Mutating a nanobody against an SLH domain-containing protein

The starting design is a 118-residue nanobody that sits across strands and neighbouring helices of its target, an SLH domain-containing protein from Tissierella pigra.

Target sequence: MKGEREMDKIKCMKKVIEVMLDGKEPKYLDFEEYIPETQDFAQLLYEMQENGYIKGFDFARAKGKPSIPFIDKDAKVTDLGIKFYKN

Starting nanobody: QVQLVESGGGLVQAGGSLRLSCAASGSLLLPDATGWYRQAPGKERELVAAIFTSDGSTYYADSVKGRFTISRDNAKNTVYLQMNSLKPEDTAVYYCAAADVRLGTTYWGQGTQVTVSS

Folding the sequences together gives this model.
């Protein structure tokens, strides 16, 4: 059901924000229970940055897919990300 | 853990070529991607090329497309950056970087200097 998958994604995005607000880098090992593949987790981070909730990732894209985040500086949550988290 | 050692930098005239190497050692876990950043004096580091461990797909920044080629030798656990048609604007310290999505970290080499004279 479409609503179930959307709920799981929102929950994961809020947990990413929670982790980052705690001063930690988001890692797939904390999400493997909910997200079946590392690539799906990398895609989630990409979408969160494209939506403006987080920043600080350099995404290398291959064949039209965001795949792997590189981190040059600490990643952080934006004001928009905090508003999203609180809703 | 991944340890990265760059080599192949140097001085070259504009229009010339260089091949950078990034040898990875240590941990048996392969990174999800290995890439090359560069940092010119007074500028922030920028990602210029990356190769993906899963399928060998590549990424290039617009500024280097058609001139730089990234490749991987799995037997040597080494990633190469072939840099052709070099310009003075390519002058920078080049850093190998490896991204690990499982651990949420990026590993860095110490850098190798590339200087392109006019």
């Amino acid at each position: 059901m479409k609503g179930e998958r959307e709920m799981d994604k929102i929950k994961c995005m809020k947990k990413v924000i929670e982790v980052m607000l705690d001063g930690k880098e988001p890692k797939y090992l904390d999400f493997e229970e909910y997200i079946p593949e590392t690539q799906d987790f990398a895609q989630l981070l990409y979408e969160m940055q494209e939506n403006g909730y987080i920043k600080g990732f350099d995404f290398a894209r291959a064949k039209g897919k965001p795949s792997i985040p590189f981190i040059d500086k600490d990643a952080k949550v934006t004001d928009l990300g905090i508003k999203f988290y609180k809703n | 853990q991944v340890q990265l050692v760059e080599s192949g930098g140097g001085l070259v005239q504009a229009g010339g070529s260089l091949r950078l190497s990034c040898a990875a050692s240590g941990s048996l876990l392969l990174p999800d991607a290995t890439g090359w950043y560069r940092q010119a004096p007074g500028k922030e580091r920028e990602l210029v090329a990356a190769i993906f461990t899963s399928d060998g797909s590549t990424y290039y920044a617009d500024s280097v497309k058609g001139r730089f080629t990234i490749s991987r030798d799995n037997a040597k656990n080494t990633v190469y950056l072939q840099m052709n048609s070099l310009k003075p604007e390519d002058t920078a310290v080049y850093y190998c970087a490896a991204a690990d999505v499982r651990l949420g970290t990026t590993y860095w080499g110490q850098g190798t200097q590339v200087t392109v004279s006019s």

In this design, binder Ala33, Tyr37, Leu47, Ala50, Ala97 and Ala99 gather around the target's Phe70. CDR2 lies against the target strand from Ala60 to Ala62, while CDR3 reaches the helices bearing target Tyr28, Leu29, Glu32, Thr38 and Phe41. Numbering is sequential along each chain, not by an antibody scheme.

All structures and effects here come from comparing computer predictions, not from measurement. Each variant mutates the reference, the best binder so far, and is compared with it.

1. What does D100N/L103E do in CDR3? It is predicted to be deleterious. Position 100 has no stable contact either way, and Glu103 only grazes target Lys27 and Leu29, as the leucine did. Elsewhere, binder Arg45 loses its salt bridge to target Asp72, while Leu47 and Val101 gain some packing. The contacts at the mutated sites do not explain the decline.

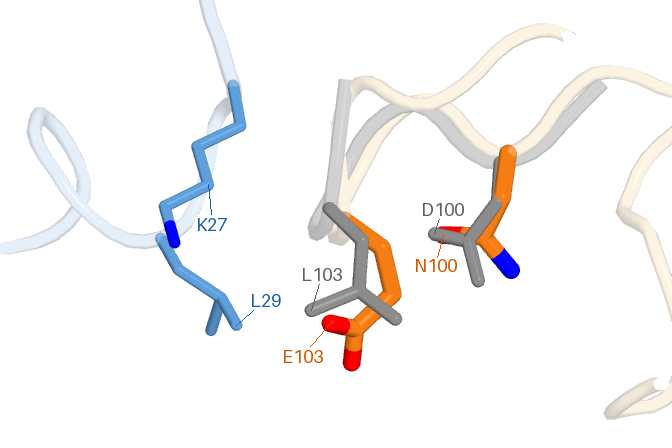
D100N/L103E near target Lys27 and Leu29, with old side chains gray, new ones orange and target residues blue. Throughout, dashed lines are the polar contacts of just the one model drawn; the text goes by what most predictions agree on, which may be fewer bonds.

2. How does S57K/Y59R fare in CDR2? The prediction is strongly deleterious, with no reliable binding pose. Binder Ser57 had brushed target Ala62, and Tyr59 had rested on target Ala60 and Arg61. Two new positive charges beside that arginine may be repelled.

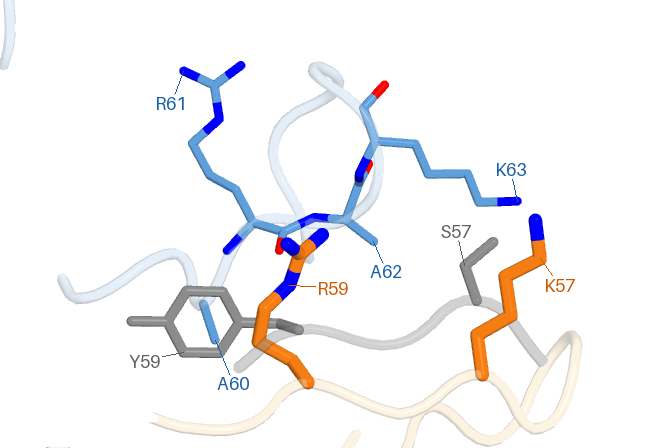
S57K/Y59R with target Ala60, Arg61, Ala62 and Lys63.

3. What about S57G/R102P? This pair is predicted to be highly deleterious, and the model cannot place the binder with confidence. Binder Arg102 had made backbone hydrogen bonds with target Tyr28 and Leu29, packed on Leu29 and Thr38, and formed a salt bridge with Glu32. Proline has neither a backbone NH nor a charge, which probably matters more than trimming the peripheral Ser57.

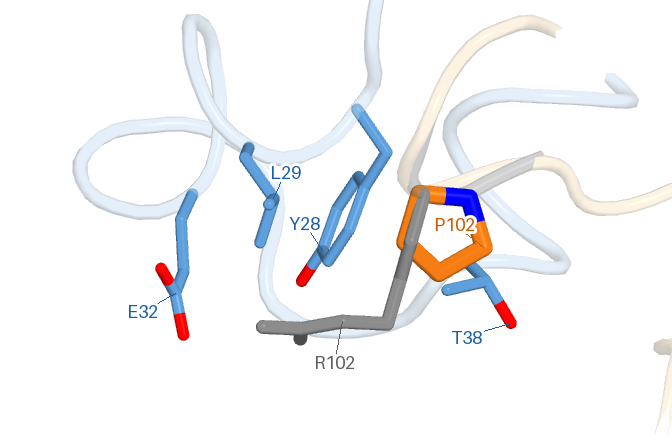
R102P with target Tyr28, Leu29, Glu32 and Thr38.

4. What follows from adding aromatic rings with T34F/A99F? A strongly deleterious effect is predicted, and no dependable pose emerges. Binder Ala99 had packed against target Phe70, with Thr34 at its fringe. The target already supplies a large ring here, so further rings may crowd it.

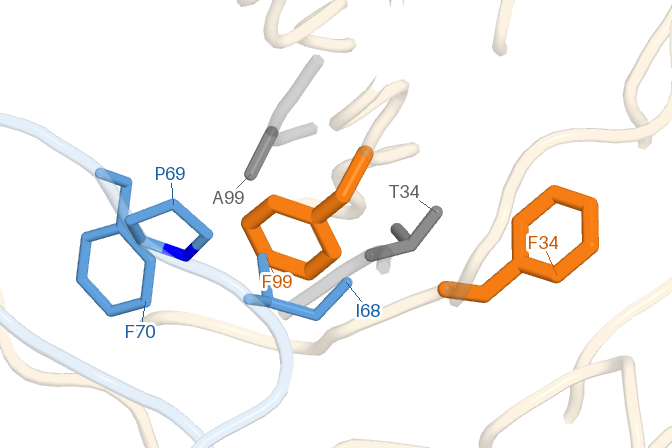
T34F/A99F with target Ile68, Pro69 and Phe70.

5. How does L30G/T34V play out in CDR1? It is predicted to be beneficial and becomes the reference. Position 30 stays clear of the target, and Val34 only skims target Phe70, like the threonine. Binder Phe52 adds contact with target Lys65, and Val101 trades target Ile68 for Thr38 and Ala42. The gain seems indirect: valine, a nonpolar residue of threonine's shape, may settle the binder's own strand.

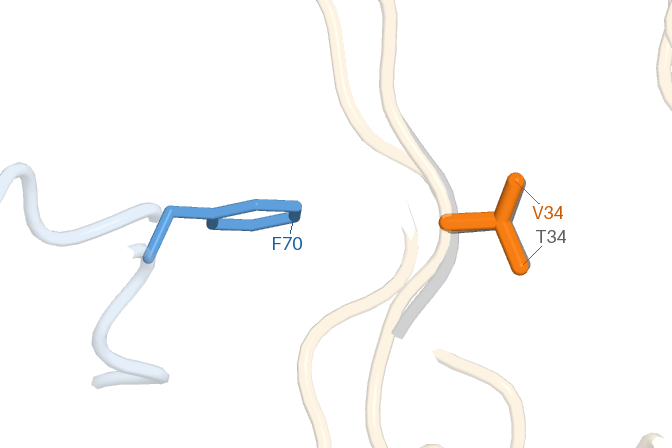
T34V beside target Phe70.

6. What happens with D55S/A99L? The variant is predicted to be severely deleterious and has no trustworthy pose. Serine cannot keep the salt bridge from binder Asp55 to target Lys65, and leucine adds bulk where Ala99 met target Phe70. Either could be responsible.

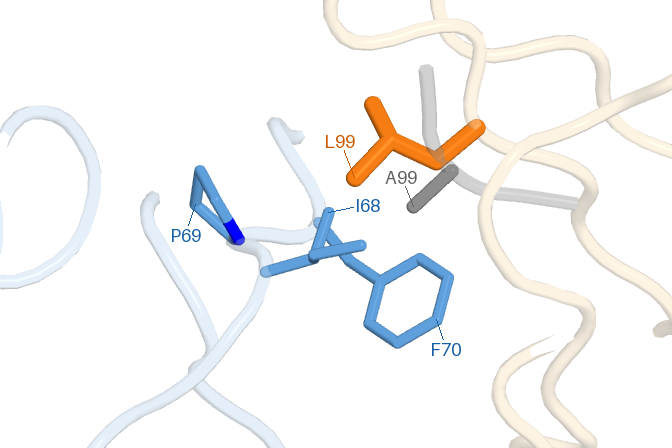
A99L with target Ile68, Pro69 and Phe70.

7. And A33P/A99I? The predicted effect is strongly deleterious, leaving the binder's placement uncertain. Binder Ala33 had nestled against target Ile68 and Phe70, and Ala99 against Phe70. Proline may distort CDR1, while branched isoleucine may need more room than position 99 offers.

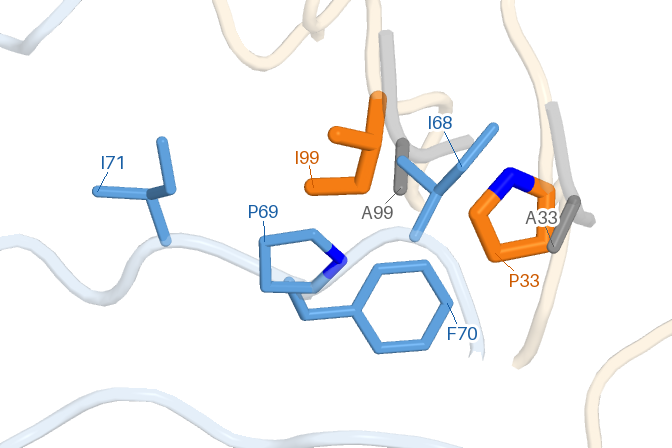
A33P/A99I with target Ile68, Pro69, Phe70 and Ile71.

8. Where does V34T/F52K lead? It is predicted to be highly deleterious. Binder Phe52 had covered target Ala60, Arg61, Ala62, Lys65 and Ile68, but Lys52 reaches only Ile68. Binder Leu47 also leaves target Ala60 and Phe70, although Arg102 gains a salt bridge to target Glu32. Lysine seems ill suited to a greasy patch flanked by positive charges, and undoing Val34 may add to the cost.

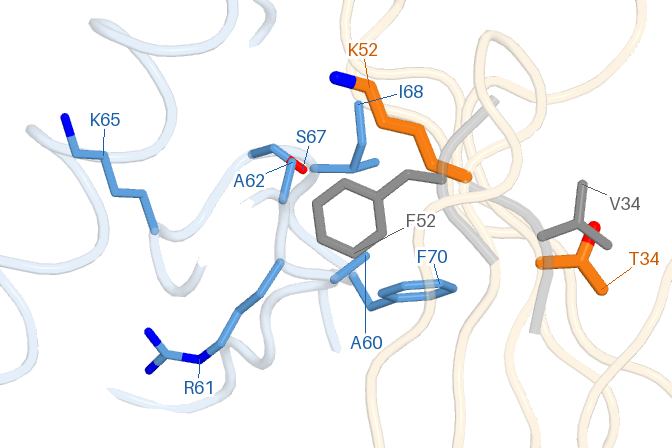
V34T/F52K with target Ala60, Arg61, Ala62, Lys65, Ile68 and Phe70.

9. What does Y59R/G104A bring? A strongly deleterious result is predicted, with no convincing pose. Arginine again replaces the tyrosine that lay on target Ala60 and Arg61. Binder Gly104 had lightly touched target Glu25, Pro26, Lys27 and Ile71, and even a methyl group might hinder the shape CDR3 takes there.

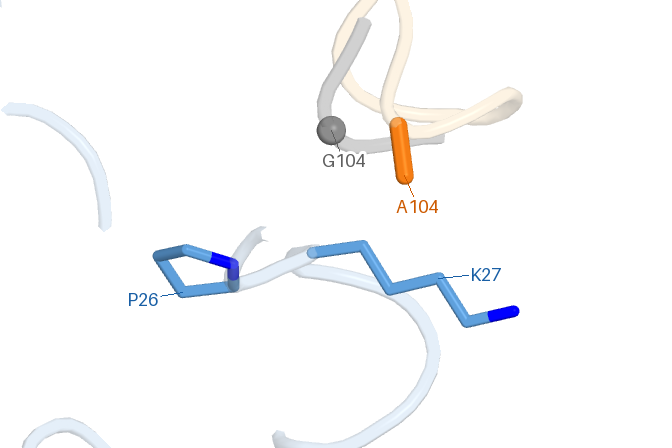
G104A near target Pro26 and Lys27, with the variant laid onto the reference's pose.

10. How do G35A/A99F work together? They are predicted to be severely deleterious, and the complex cannot be modelled confidently. Binder Gly35 had bordered target Phe70 and Ala99 had pressed on it. Both mutations add volume around that ring, which suggests its cradle is already full.

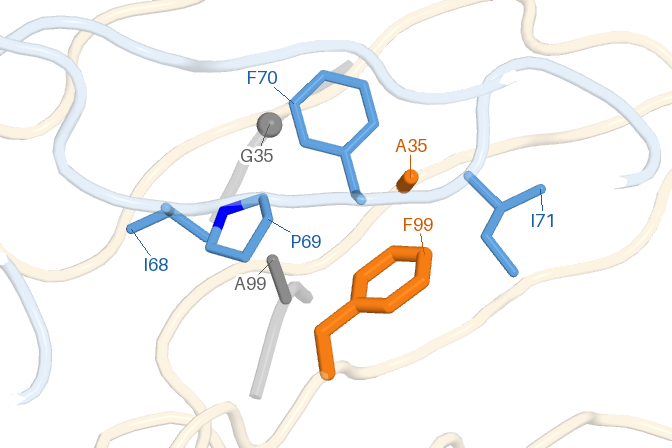
G35A/A99F with target Ile68, Pro69, Phe70 and Ile71.

11. What is the effect of Y59R/V101D? It is predicted to be strongly deleterious, with the pose unresolved. Binder Val101 had sat among target Thr38, Phe41, Ala42 and Pro69, its backbone hydrogen-bonded to Tyr28. Burying aspartate in that largely nonpolar pocket should be costly. Still, every variant carrying Y59R loses its pose, so the aspartate's share is unknown.

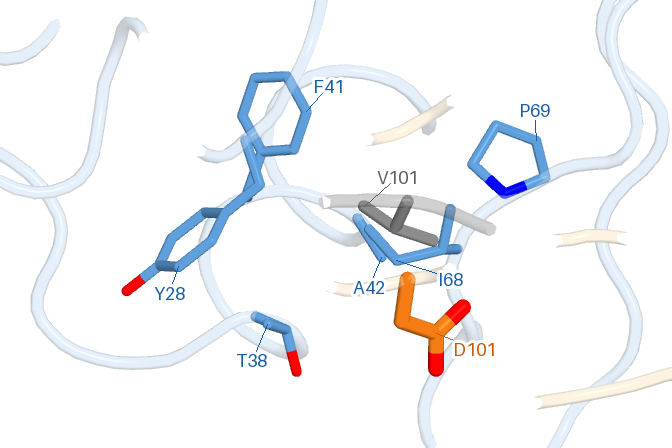
V101D with target Tyr28, Thr38, Phe41, Ala42, Ile68 and Pro69.

12. What comes of L103Y/G104W in CDR3? The prediction is highly deleterious. Binder Trp104 packs on target Pro26, Lys27, Phe41, Leu45 and Ile71, far beyond glycine's reach, while Tyr103 loses leucine's faint contacts. Yet the backbone hydrogen bonds from binder Val101 to target Tyr28 and from Arg102 to target Leu29 disappear. The new packing appears to come at the price of the loop's alignment.

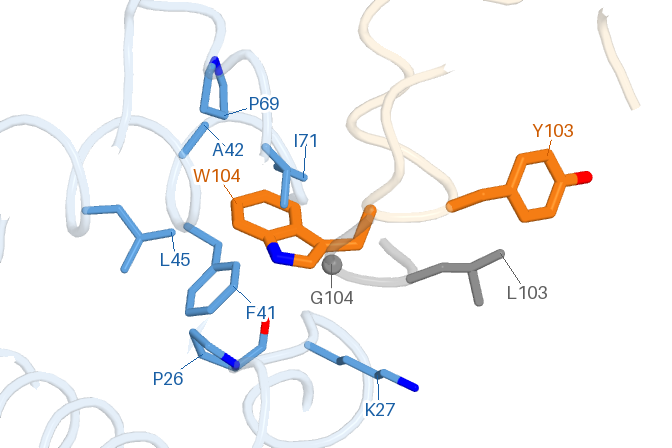
L103Y/G104W with target Pro26, Lys27, Phe41, Leu45 and Ile71.

13. How does G30L/F52I compare? It is predicted to be beneficial and takes over as the reference. The restored Leu30 makes no lasting target contact. Binder Ile52 keeps phenylalanine's hold on target Ala60, Arg61, Ala62 and Ile68, but not Lys65. Binder Ala50 now meets target Ala60, Ser57 packs on Ala62, and Arg102 pairs with Glu32, while Leu47 leaves target Ala60 and Phe70. A more compact hydrophobe may let CDR2 sit closer, though its effect is not isolated.

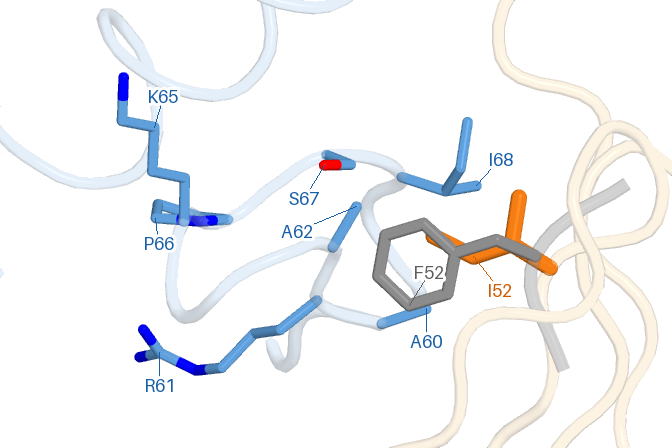
F52I with target Ala60, Arg61, Ala62, Lys65 and Ile68.

14. What does D32N/Y59P change? It is predicted to be strongly deleterious. Binder Asn32 lies on target Ile68 as the aspartate did, but Pro59 hardly reaches target Arg61, where tyrosine had packed. Binder Ala50 also loses target Ala60 and Phe70. Proline may disturb the CDR2 strand, and a new hydrogen bond from binder Trp108 to the backbone of target Ile71 does not compensate.

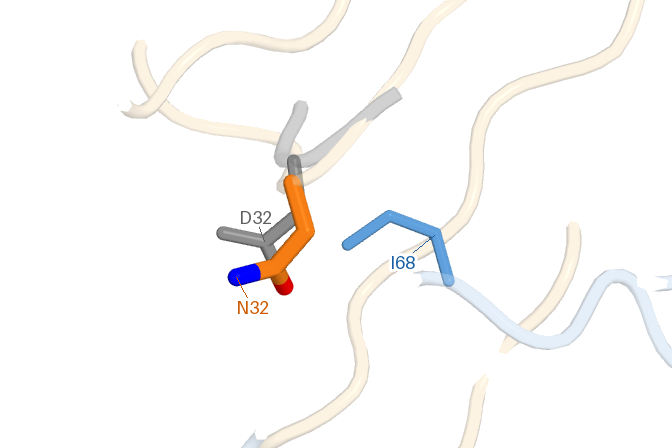
D32N beside target Ile68.

15. What about V101E/G104I? A severely deleterious effect is predicted. Binder Glu101 hydrogen-bonds to target Thr38 and touches Ile68, but gives up valine's packing on Phe41 and Pro69 and its backbone bond to Tyr28. Binder Ile104 now contacts those residues, along with target Lys27 and Ile71. CDR3 seems to rearrange, perhaps as the charge avoids the pocket and isoleucine moves in.

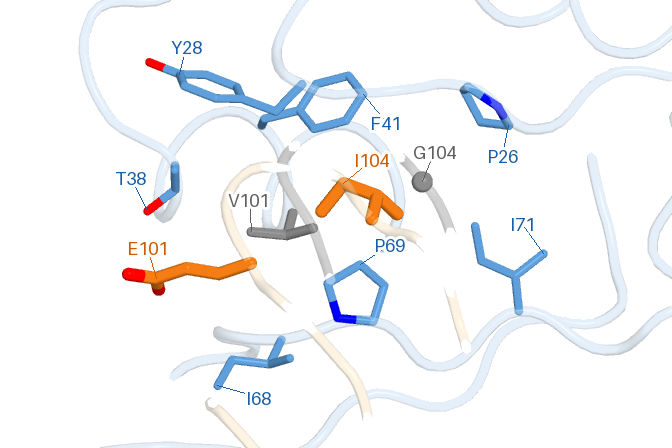
V101E/G104I with target Tyr28, Thr38, Phe41, Ile68, Pro69 and Ile71.

16. How is S57V/Y59D received? It is predicted to be neutral, so the reference stays. Binder Val57 keeps the contact with target Ala62, and Asp59 keeps that with Arg61. Binder Leu47 replaces Ala50 against target Phe70, while Ile52 loses target Arg61 and Ile68. Position 59 apparently can do without a ring, and a negative charge may suit the neighbouring arginine, though no salt bridge appears.

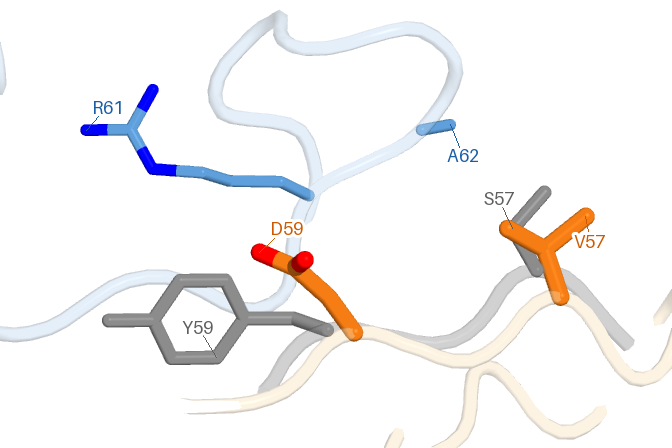
S57V/Y59D with target Arg61 and Ala62.

17. What do the serines of A99S/G104S do? They are predicted to be highly deleterious. Binder Ser99 stays on target Phe70 and hydrogen-bonds to the backbone of Pro69, while Ser104 packs on target Lys27 and bonds to the backbone of Tyr28. However, binder Ala50 and Ile52 both lose target Ala60, and Ile52 also loses Arg61. The new bonds may tilt the binder away from its CDR2 contacts.

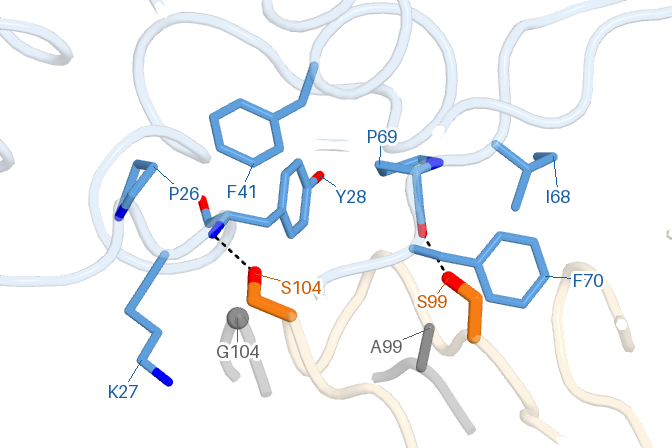
A99S/G104S with target Lys27, Tyr28, Pro69 and Phe70.

18. What results from D32T/G35R in CDR1? The pair is predicted to be strongly deleterious, yielding no credible pose. Binder Asp32 had leaned on target Ile68, and Gly35 had edged target Phe70. A long, charged arginine probably cannot fit beside that ring, though the threonine may contribute too.

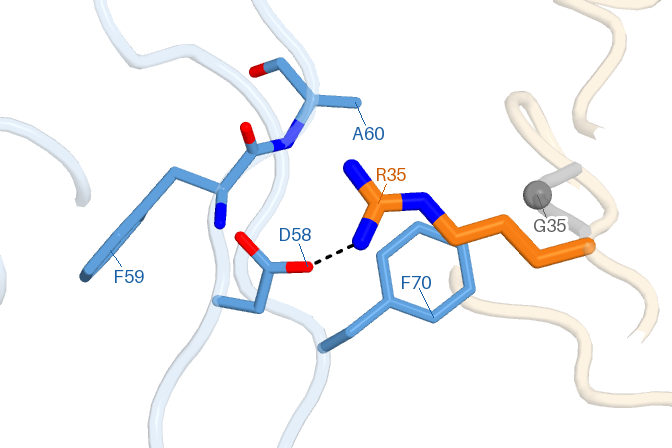
G35R with target Asp58, Phe59, Ala60 and Phe70.

The best design overall is variant 13. It differs from the start only by T34V/F52I, since position 30 returns to leucine. It is predicted to be far better than the starting design, and its interface is modelled with confidence.

Final nanobody: QVQLVESGGGLVQAGGSLRLSCAASGSLLLPDAVGWYRQAPGKERELVAAIITSDGSTYYADSVKGRFTISRDNAKNTVYLQMNSLKPEDTAVYYCAAADVRLGTTYWGQGTQVTVSS

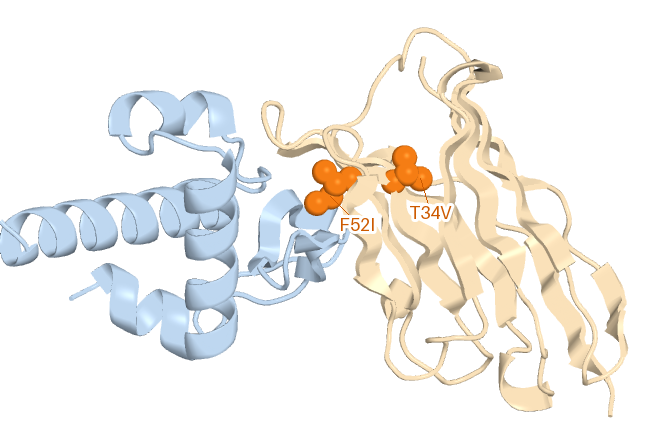
The final complex, with the target pale blue, the binder pale orange and side chains that differ from the start as orange spheres.

What does this target want from a binder? The predictions favor a snug cradle for target Phe70, built from small residues at binder positions 33, 35, 50, 97 and 99, with Tyr37 alongside and valine at 34. Every variant that enlarges Ala99 or Gly35 loses its pose, although each carries a second mutation.

Against target Ala60 to Ala62 and Ile68, they favor a hydrophobic residue at binder position 52, with isoleucine in the best design. Tyrosine at 59 suits target Arg61, and aspartate is tolerated there alongside Val57. Positive charges and proline on this face of CDR2 appear best avoided.

In CDR3, the predictions favor nonpolar Val101 against target Thr38, Phe41 and Pro69, Arg102 paired with target Glu32, and glycine at 104. The best design also keeps this loop's backbone bonds to target Tyr28 and Leu29, along with links from binder Tyr37, Arg45 and Thr106 to target Asp58, Asp72 and Ile71, respectively. An acid at 101, proline at 102 or any side chain tried at 104 accompanies a large predicted loss, even where it creates new contacts.